# Reading a minibinder interface on translationally-controlled tumor protein

The binder covers a helical surface of the translationally-controlled tumor protein homolog from Metazoa, where methionine, valine and isoleucine side chains lie among lysines and glutamines.

Target sequence: MKIYKDLLTGDEMFTDSYPMKLVDDCIYEVTGKHVTRKVGDIVLAGANPSAEEADEGTEDAAESGVDIVLNQRLSEIGFLQDKKQFQGWLKDYMKLLSKKLEEQSPDKVADFKKRIQPAVVKLMQRHGDFQFFTGESMNAAEGMVAMCEYRNIGGVDTPIMSFFKDGLIEEKV

Starting binder, 83 residues: GKERVERMLGDILEKMQKLIEENPEFAVKNFGDVIDIVVDIIELMESVASGEDIDVVEKETKALLKKVDELIKKGDKEKAKRQ

The predicted pose of the binder on its target:
């Protein structure tokens, strides 16, 4: 299994268990689905005497949302729904990522800069299509923000989460 | 007024998209400036849409157009020297 982590924060953003495709050679589009499930399922070694009354009376621990968001503990960021805040974030993120790539992979940074510029133009024009999520550390100031939009696929309103390819590092586990 | 400024901003954005597409080596060399300008264009488009003082926005748009035209001219000079 591959885990795709934020290069800047180390947060797990998604895994190869989701359908995914590369768009514009710089954006991973990762397909999610809405789920409703119980929070906190625990696999215990040995017999754990559960409180029988509590089990029957505590169904309020359910969670709902995009499976990617729940599984990777991503957090929605409301302030990026403001276009000016998103503009500032994207401007800062592009510079931060570019600097990080210059430090780690100087031979590849020119290619990144070439590929990402037209994508920035498109993203700026499409801000209204997205909901925004940070990784678990909730560090939008120094980390990636995932962009979630909806597409109708086969009659199903399907969440598609977009991530910057060059801002990710793969970890095989 | 508003419609004129909106057209100016659309034209500026198109100029930047052409720079990125047609002179990519220069756009890469000037990555920070290109990103800042694209963001500034979209920000001014938002200012027009939100009903901010159109005279102020138009003044800023004209300054941005001059900056973009100068950047494109610089890019054209560098491209010509390369040949």
């Amino acid at each position: 299994m591959k885990i795709y982590k934020d290069l800047l924060t180390g947060d797990e953003m998604f895994t190869d268990s989701y359908p995914m495709k590369l768009v514009d050679d710089c954006i991973y589009e990762v397909t999610g689905k809405h789920v409703t499930r119980k929070v906190g399922d625990i696999v215990l070694a040995g017999a754990n005497p559960s409180a029988e009354e509590a089990d029957e009376g505590t169904e309020d621990a359910a969670e709902s949302g995009v499976d990617i968001v729940l599984n990777q503990r991503l957090s929605e960021i409301g302030f990026l729904q403001d276009k000016k805040q998103f503009q500032g974030w994207l401007k800062d993120y592009m510079k931060l990522l570019s600097k990080k790539l210059e430090e780690q992979s100087p031979d590849k940074v020119a290619d990144f800069k070439k590929r990402i510029q037209p994508a920035v133009v498109k993203l700026m024009q499409r801000h209204g299509d997205f909901q925004f999520f940070t990784g678990e550390s909730m560090n939008a100031a120094e980390g990636m923000v995932a962009m979630c939009e909806y597409r109708n696929i086969g009659g199903v309103d399907t969440p598609i989460m977009s991530f910057f390819k060059d801002g990710l590092i793969e970890e095989k586990v | 007024g508003k419609e004129r400024v909106e057209r100016m901003l659309g034209d500026i954005l198109e100029k930047m998209q052409k720079l990125i597409e047609e002179n990519p080596e220069f756009a890469v060399k000037n990555f920070g400036d290109v990103i800042d300008i694209v963001v500034d264009i979209i920000e001014l488009m938002e200012s027009v849409a939100s009903g901010e003082d159109i005279d102020v926005v138009e003044k800023e748009t004209k300054a941005l157009l001059k900056k973009v035209d100068e950047l494109i001219k610089k890019g054209d000079k560098e491209k010509a020297k390369r040949q």

All structures and binding effects here are computed estimates, untested by experiment. Each mutation is made in the binder, on the best design so far. Residues cited with numbers from 83 upward belong to the target, and the rest to the binder.

## 1. L13E

Is the binder predicted to bind better with L13E? No, worse. In helix 1, L13 only grazes the target's V121 and Q125. Glutamate adds a hydrogen bond to Q125, which probably does not repay putting a charge in a hydrophobic residue's place.

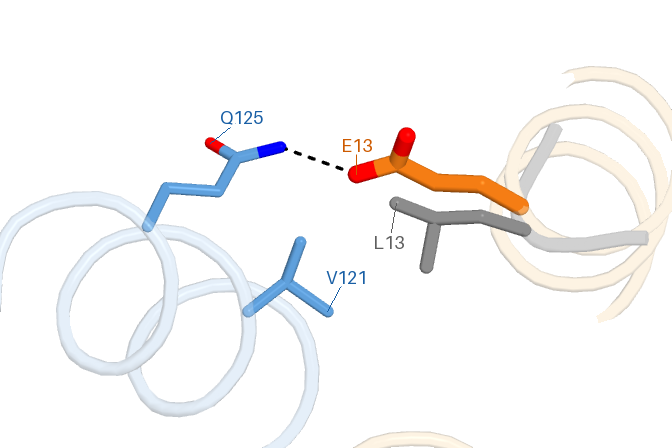
L13E beside V121 and Q125, with the old side chain gray, the new one orange and target residues blue. Throughout, dashed lines are the polar contacts of just the one model drawn; only those that persist from model to model count as bonds in the text.

## 2. V28Y

Would V28Y change the predicted binding? Yes, it weakens. In helix 2, V28 rests against the target's A110, K113 and K114. Tyrosine gains a backbone hydrogen bond to K113 but loses K114, and neighboring A27 loses its backbone bond to Q117. The ring seems too bulky here.

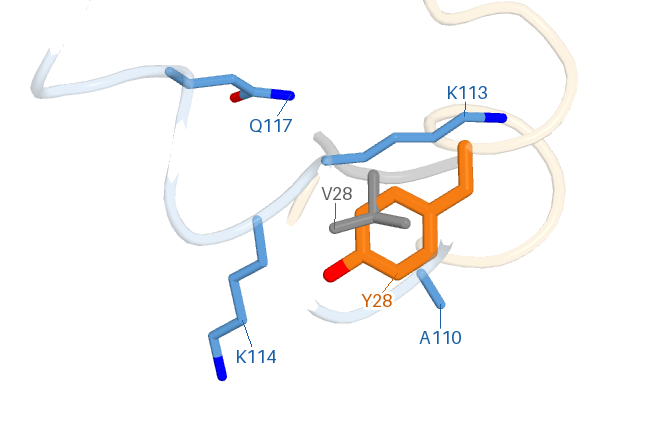
V28Y with target residues A110, K113, K114 and Q117.

## 3. F31V

Would the F31V variant be expected to bind less well than the starting design? Yes, far less well. From helix 2, F31 reaches the target's M94, S98, K113, I116 and Q117. Valine is probably too short to fill that space, although the variant yields no reliable pose from which to read contacts.

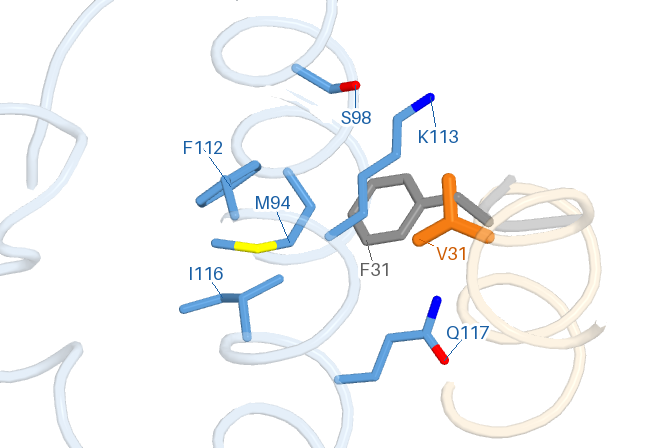
F31V laid onto the earlier design's pose, among target residues M94, S98, F112, K113, I116 and Q117.

## 4. G32D

Does modelled binding improve with G32D? Yes, and the mutation is carried forward. In helix 2, G32 scarcely reaches the target's K95, whereas aspartate lies against it. A negative side chain plausibly suits this lysine, and replacing flexible glycine may also steady the helix.

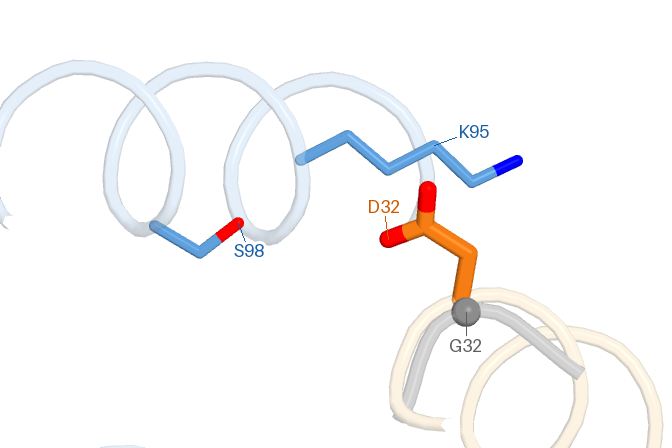
G32D with target residues K95 and S98.

## 5. I42H

Would I42H leave the binder binding any differently from the best design so far? Yes, far more strongly by prediction, so it joins G32D. In helix 2, I42 contacts the target's M124 and Q125. Histidine keeps M124, gives up Q125 and adds a backbone hydrogen bond to Q87.

Elsewhere, I20 now meets P118, I35 meets K91 and E46 meets K84, while K91 loses its packing with D36 and its salt bridge with D40. A flat ring may seat the helix better than branched isoleucine does.

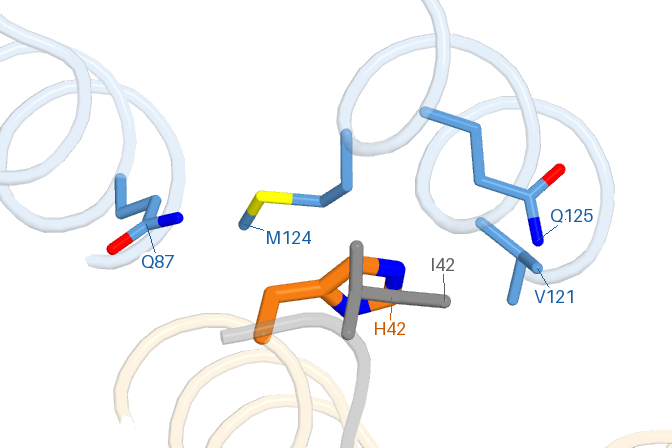
I42H with target residues Q87, V121, M124 and Q125.

## 6. F31K

Would the F31K variant bind less well in the model? Yes, far less well. Lysine hydrogen-bonds to the target's S98 and the backbone of M94 and still touches K113 and Q117, but loses the ring's contact with I116. The I20–P118, I35–K91 and H42–Q87 contacts also vanish. Polar bonds apparently cannot replace aromatic packing in this partly hydrophobic pocket.

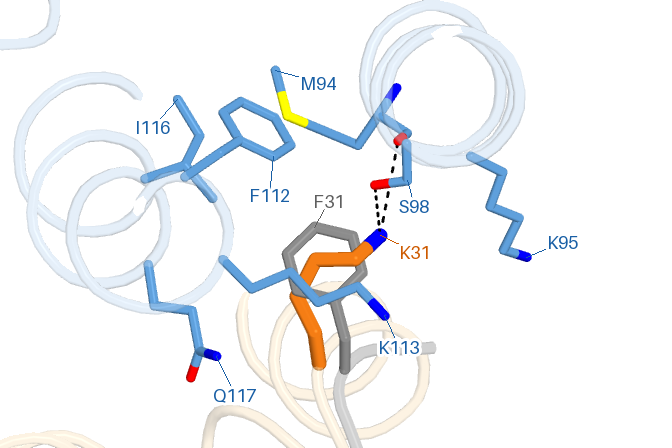
F31K among target residues including M94, S98, K113, I116 and Q117.

## 7. A27N

Is the binder expected to bind better with A27N? No, far worse. In helix 2, A27 hydrogen-bonds through its backbone to the target's Q117, while asparagine uses its side chain. D40 regains its K91 salt bridge, but the Q17–V121, I20–P118 and I35–K91 contacts are lost. The larger residue may lever helix 1 away from the target.

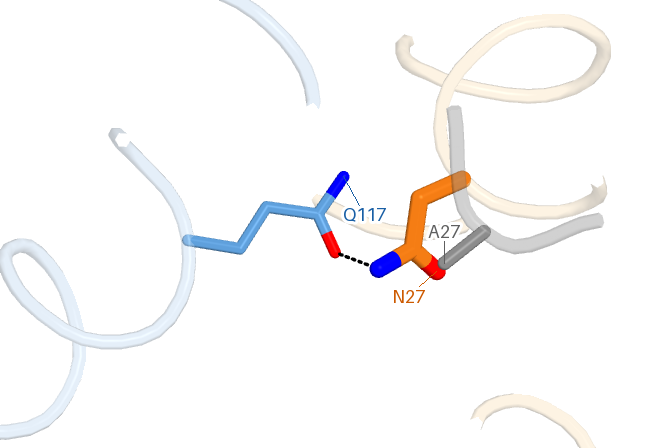
A27N with target residue Q117.

## 8. E46Q

Would E46Q make any difference to computed binding? Yes, it weakens. Late in helix 2, E46 touches the target's K83 and K84 and forms a salt bridge with K83. Glutamine only touches K83, and among other shifts S47 loses its hydrogen bond to K84. Since the two side chains are similar in size, the missing charge is the likely cause.

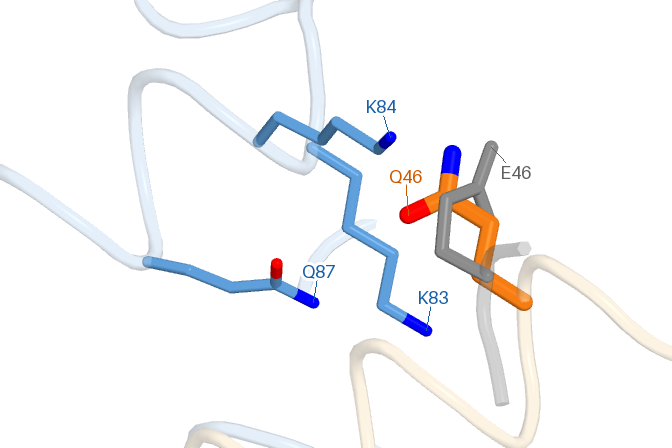
E46Q with target residues K83, K84 and Q87.

## 9. I35Q

Would the I35Q variant be predicted to bind less well? Yes, far less well. Midway along helix 2, I35 presses against the target's K91, M94 and V120. Glutamine only skims M94, Q117 and V120, and the F31–S98, V34–Q117 and E43–Q87 contacts disappear. A polar amide seems poorly matched to this greasy patch.

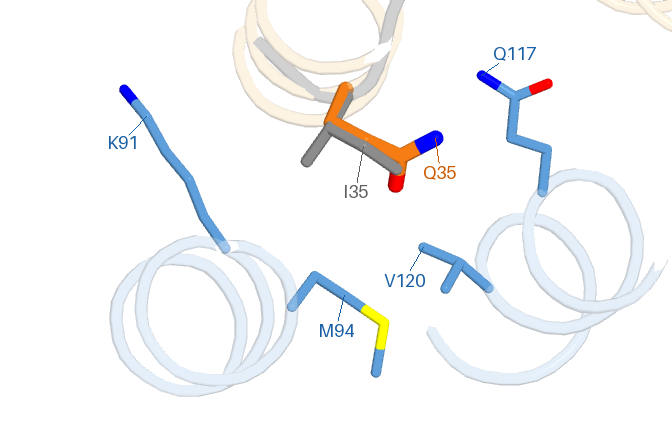
I35Q with target residues K91, M94, Q117 and V120.

## 10. D36L

Does D36L give better predicted binding? No, worse. In helix 2, D36 forms a salt bridge with the target's K95. Leucine cannot, and hardly reaches K91, while the F31–S98 and E43–Q87 contacts are also lost. Beside these lysines, charge appears more useful than hydrophobic bulk.

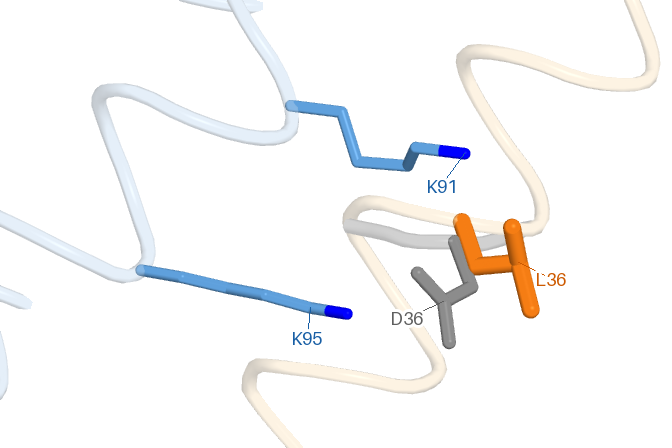
D36L with target residues K91 and K95.

## 11. F31M

Would F31M alter the modelled binding? Yes, it weakens. Methionine keeps phenylalanine's contacts with the target's M94, K113, I116 and Q117 but misses S98. H42 gains Q125, while V34–Q117, I35–V120 and the D36–K95 salt bridge are lost. The penalty is milder than with valine or lysine, suggesting that a long hydrophobic chain partly stands in for the ring.

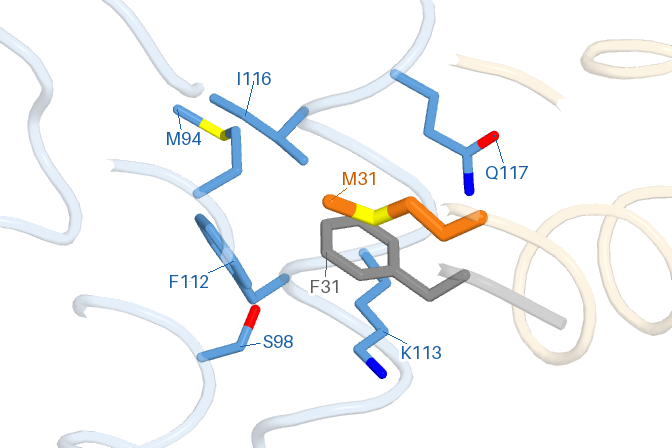
F31M among target residues M94, S98, F112, K113, I116 and Q117.

## 12. D32A

Would the D32A variant bind less well than the best design so far? Yes, by prediction. Aspartate lies against the target's K95, which alanine only brushes. D36 and D40 gain contacts with K91, but I20–P118, I35–K91 and E46–K84 are lost. Because alanine favors helices, aspartate's advantage probably comes from its charge or reach more than from helix stability.

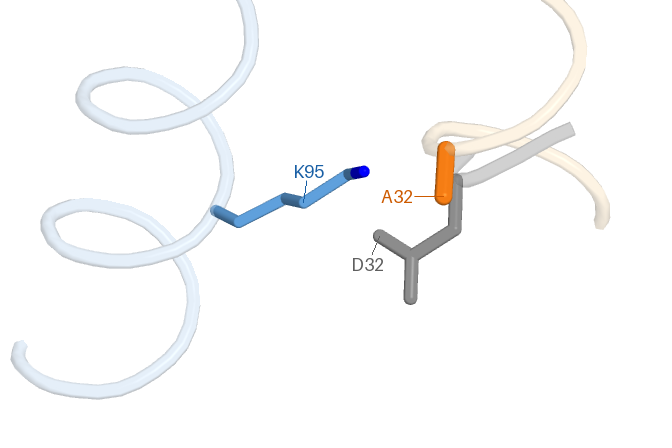
D32A with target residue K95.

## 13. E43T

Is computed binding better with E43T? No, worse. In helix 2, E43 rests on the target's Q87, whereas threonine hydrogen-bonds to Q87 and touches K84. D36 and D40 gain contacts with K91, while I35–K91 and the S47–K84 hydrogen bond disappear. These mixed changes do not clearly explain the result.

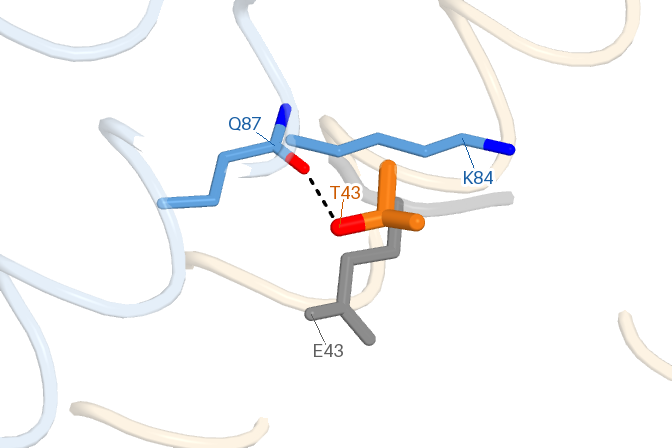
E43T with target residues K84 and Q87.

## 14. S47Y

Would S47Y leave the binder binding any differently? Yes, more weakly in the model. Near the end of helix 2, S47 hydrogen-bonds to the target's K84. Tyrosine leans on that lysine instead, and V39–M124, E46–K84 and the E52–K84 salt bridge are lost. The ring may crowd out the lysine's other partners.

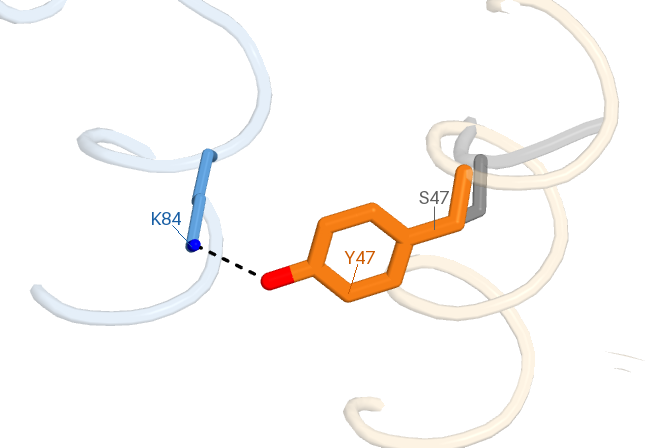
S47Y with target residue K84.

## 15. L13K

Would the L13K variant be expected to bind less well? Yes, far less well. Leucine grazes the target's V121 and Q125, and lysine only Q125. D40 gains a salt bridge with K91 as S47 loses its bond to K84. These shifts hardly explain so large an effect. With both charges unfavorable here, leucine may be supporting the binder's own fold.

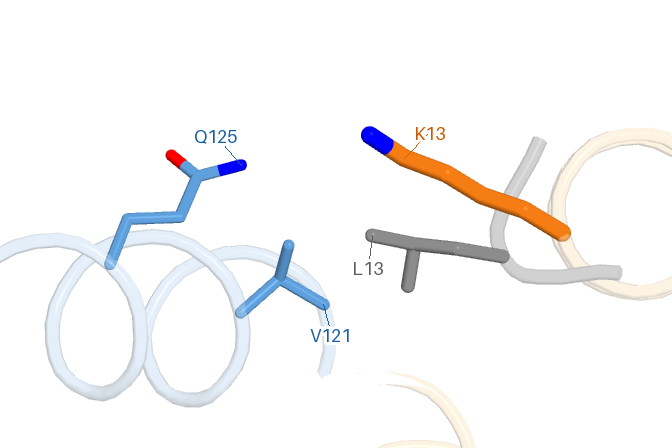
L13K with target residues V121 and Q125.

## 16. V28R

Is the binder predicted to bind better with V28R? No, worse. Arginine keeps valine's contacts with the target's A110 and K114 but loses K113. K114 gains a salt bridge with E25 and loses contact with P24. As with tyrosine, a large side chain seems to fit less neatly than compact valine.

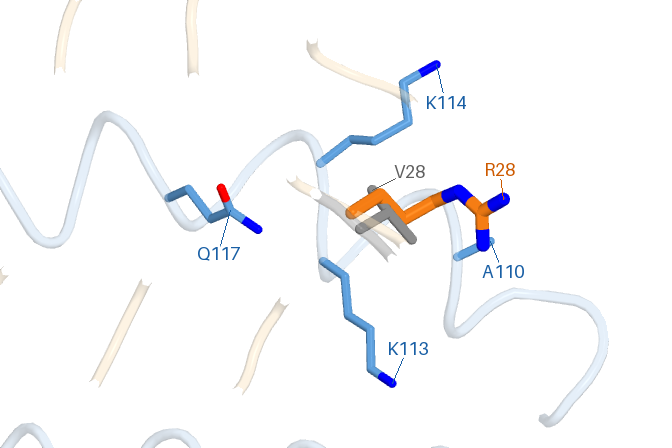
V28R with target residues A110, K113, K114 and Q117.

## 17. H42F

Would H42F change the predicted binding? Yes, it strengthens, and the mutation is kept. Phenylalanine retains histidine's backbone hydrogen bond to the target's Q87 and its contact with M124, and adds packing against Q87, V121 and Q125. Both rings improve on isoleucine, and the more hydrophobic one probably better suits the valine and methionine beneath it.

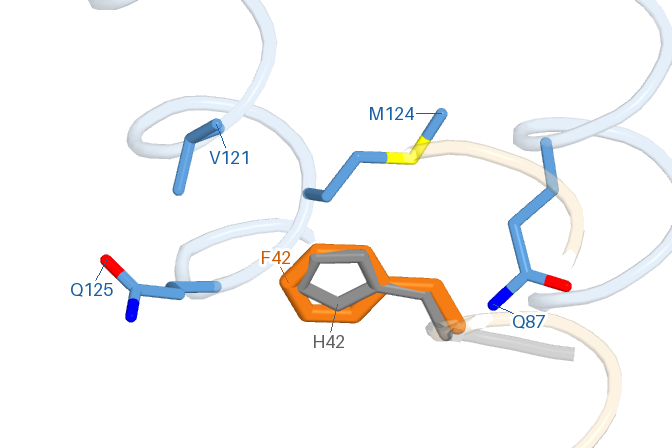
H42F with target residues Q87, V121, M124 and Q125.

## What this target wants from a binder

The best design overall carries G32D/I42F relative to the start and is predicted to bind far better, with a confidently modelled interface.

Final sequence: GKERVERMLGDILEKMQKLIEENPEFAVKNFDDVIDIVVDIFELMESVASGEDIDVVEKETKALLKKVDELIKKGDKEKAKRQ

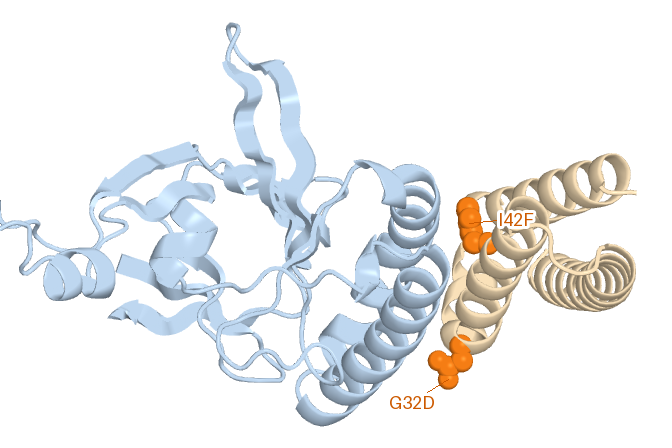
The final complex, with the target pale blue, the binder pale orange and the G32D/I42F side chains as orange spheres.

The predictions favor a hydrophobic stripe along binder helix 2. It has phenylalanine at 31 against the target's M94 and I116, isoleucine at 35 against M94 and V120, and a ring at 42, preferably phenylalanine, over V121 and M124. V34, V38 and V39 also make contact, though no mutation tests them.

Beside this stripe, the predictions favor acidic residues facing the target's lysines, with D32 and D36 near K95 and E46 near K83 and K84. They also prefer glutamate to threonine at 43, small side chains at 27, 28 and 47, and leucine at 13.

They disfavor charge at 13 or 31, a short side chain at 31, a polar one at 35, extra bulk at 27, 28 or 47, and removal of those acids. A new hydrogen bond or salt bridge is no assurance of better predicted binding, especially when it comes at the cost of existing packing.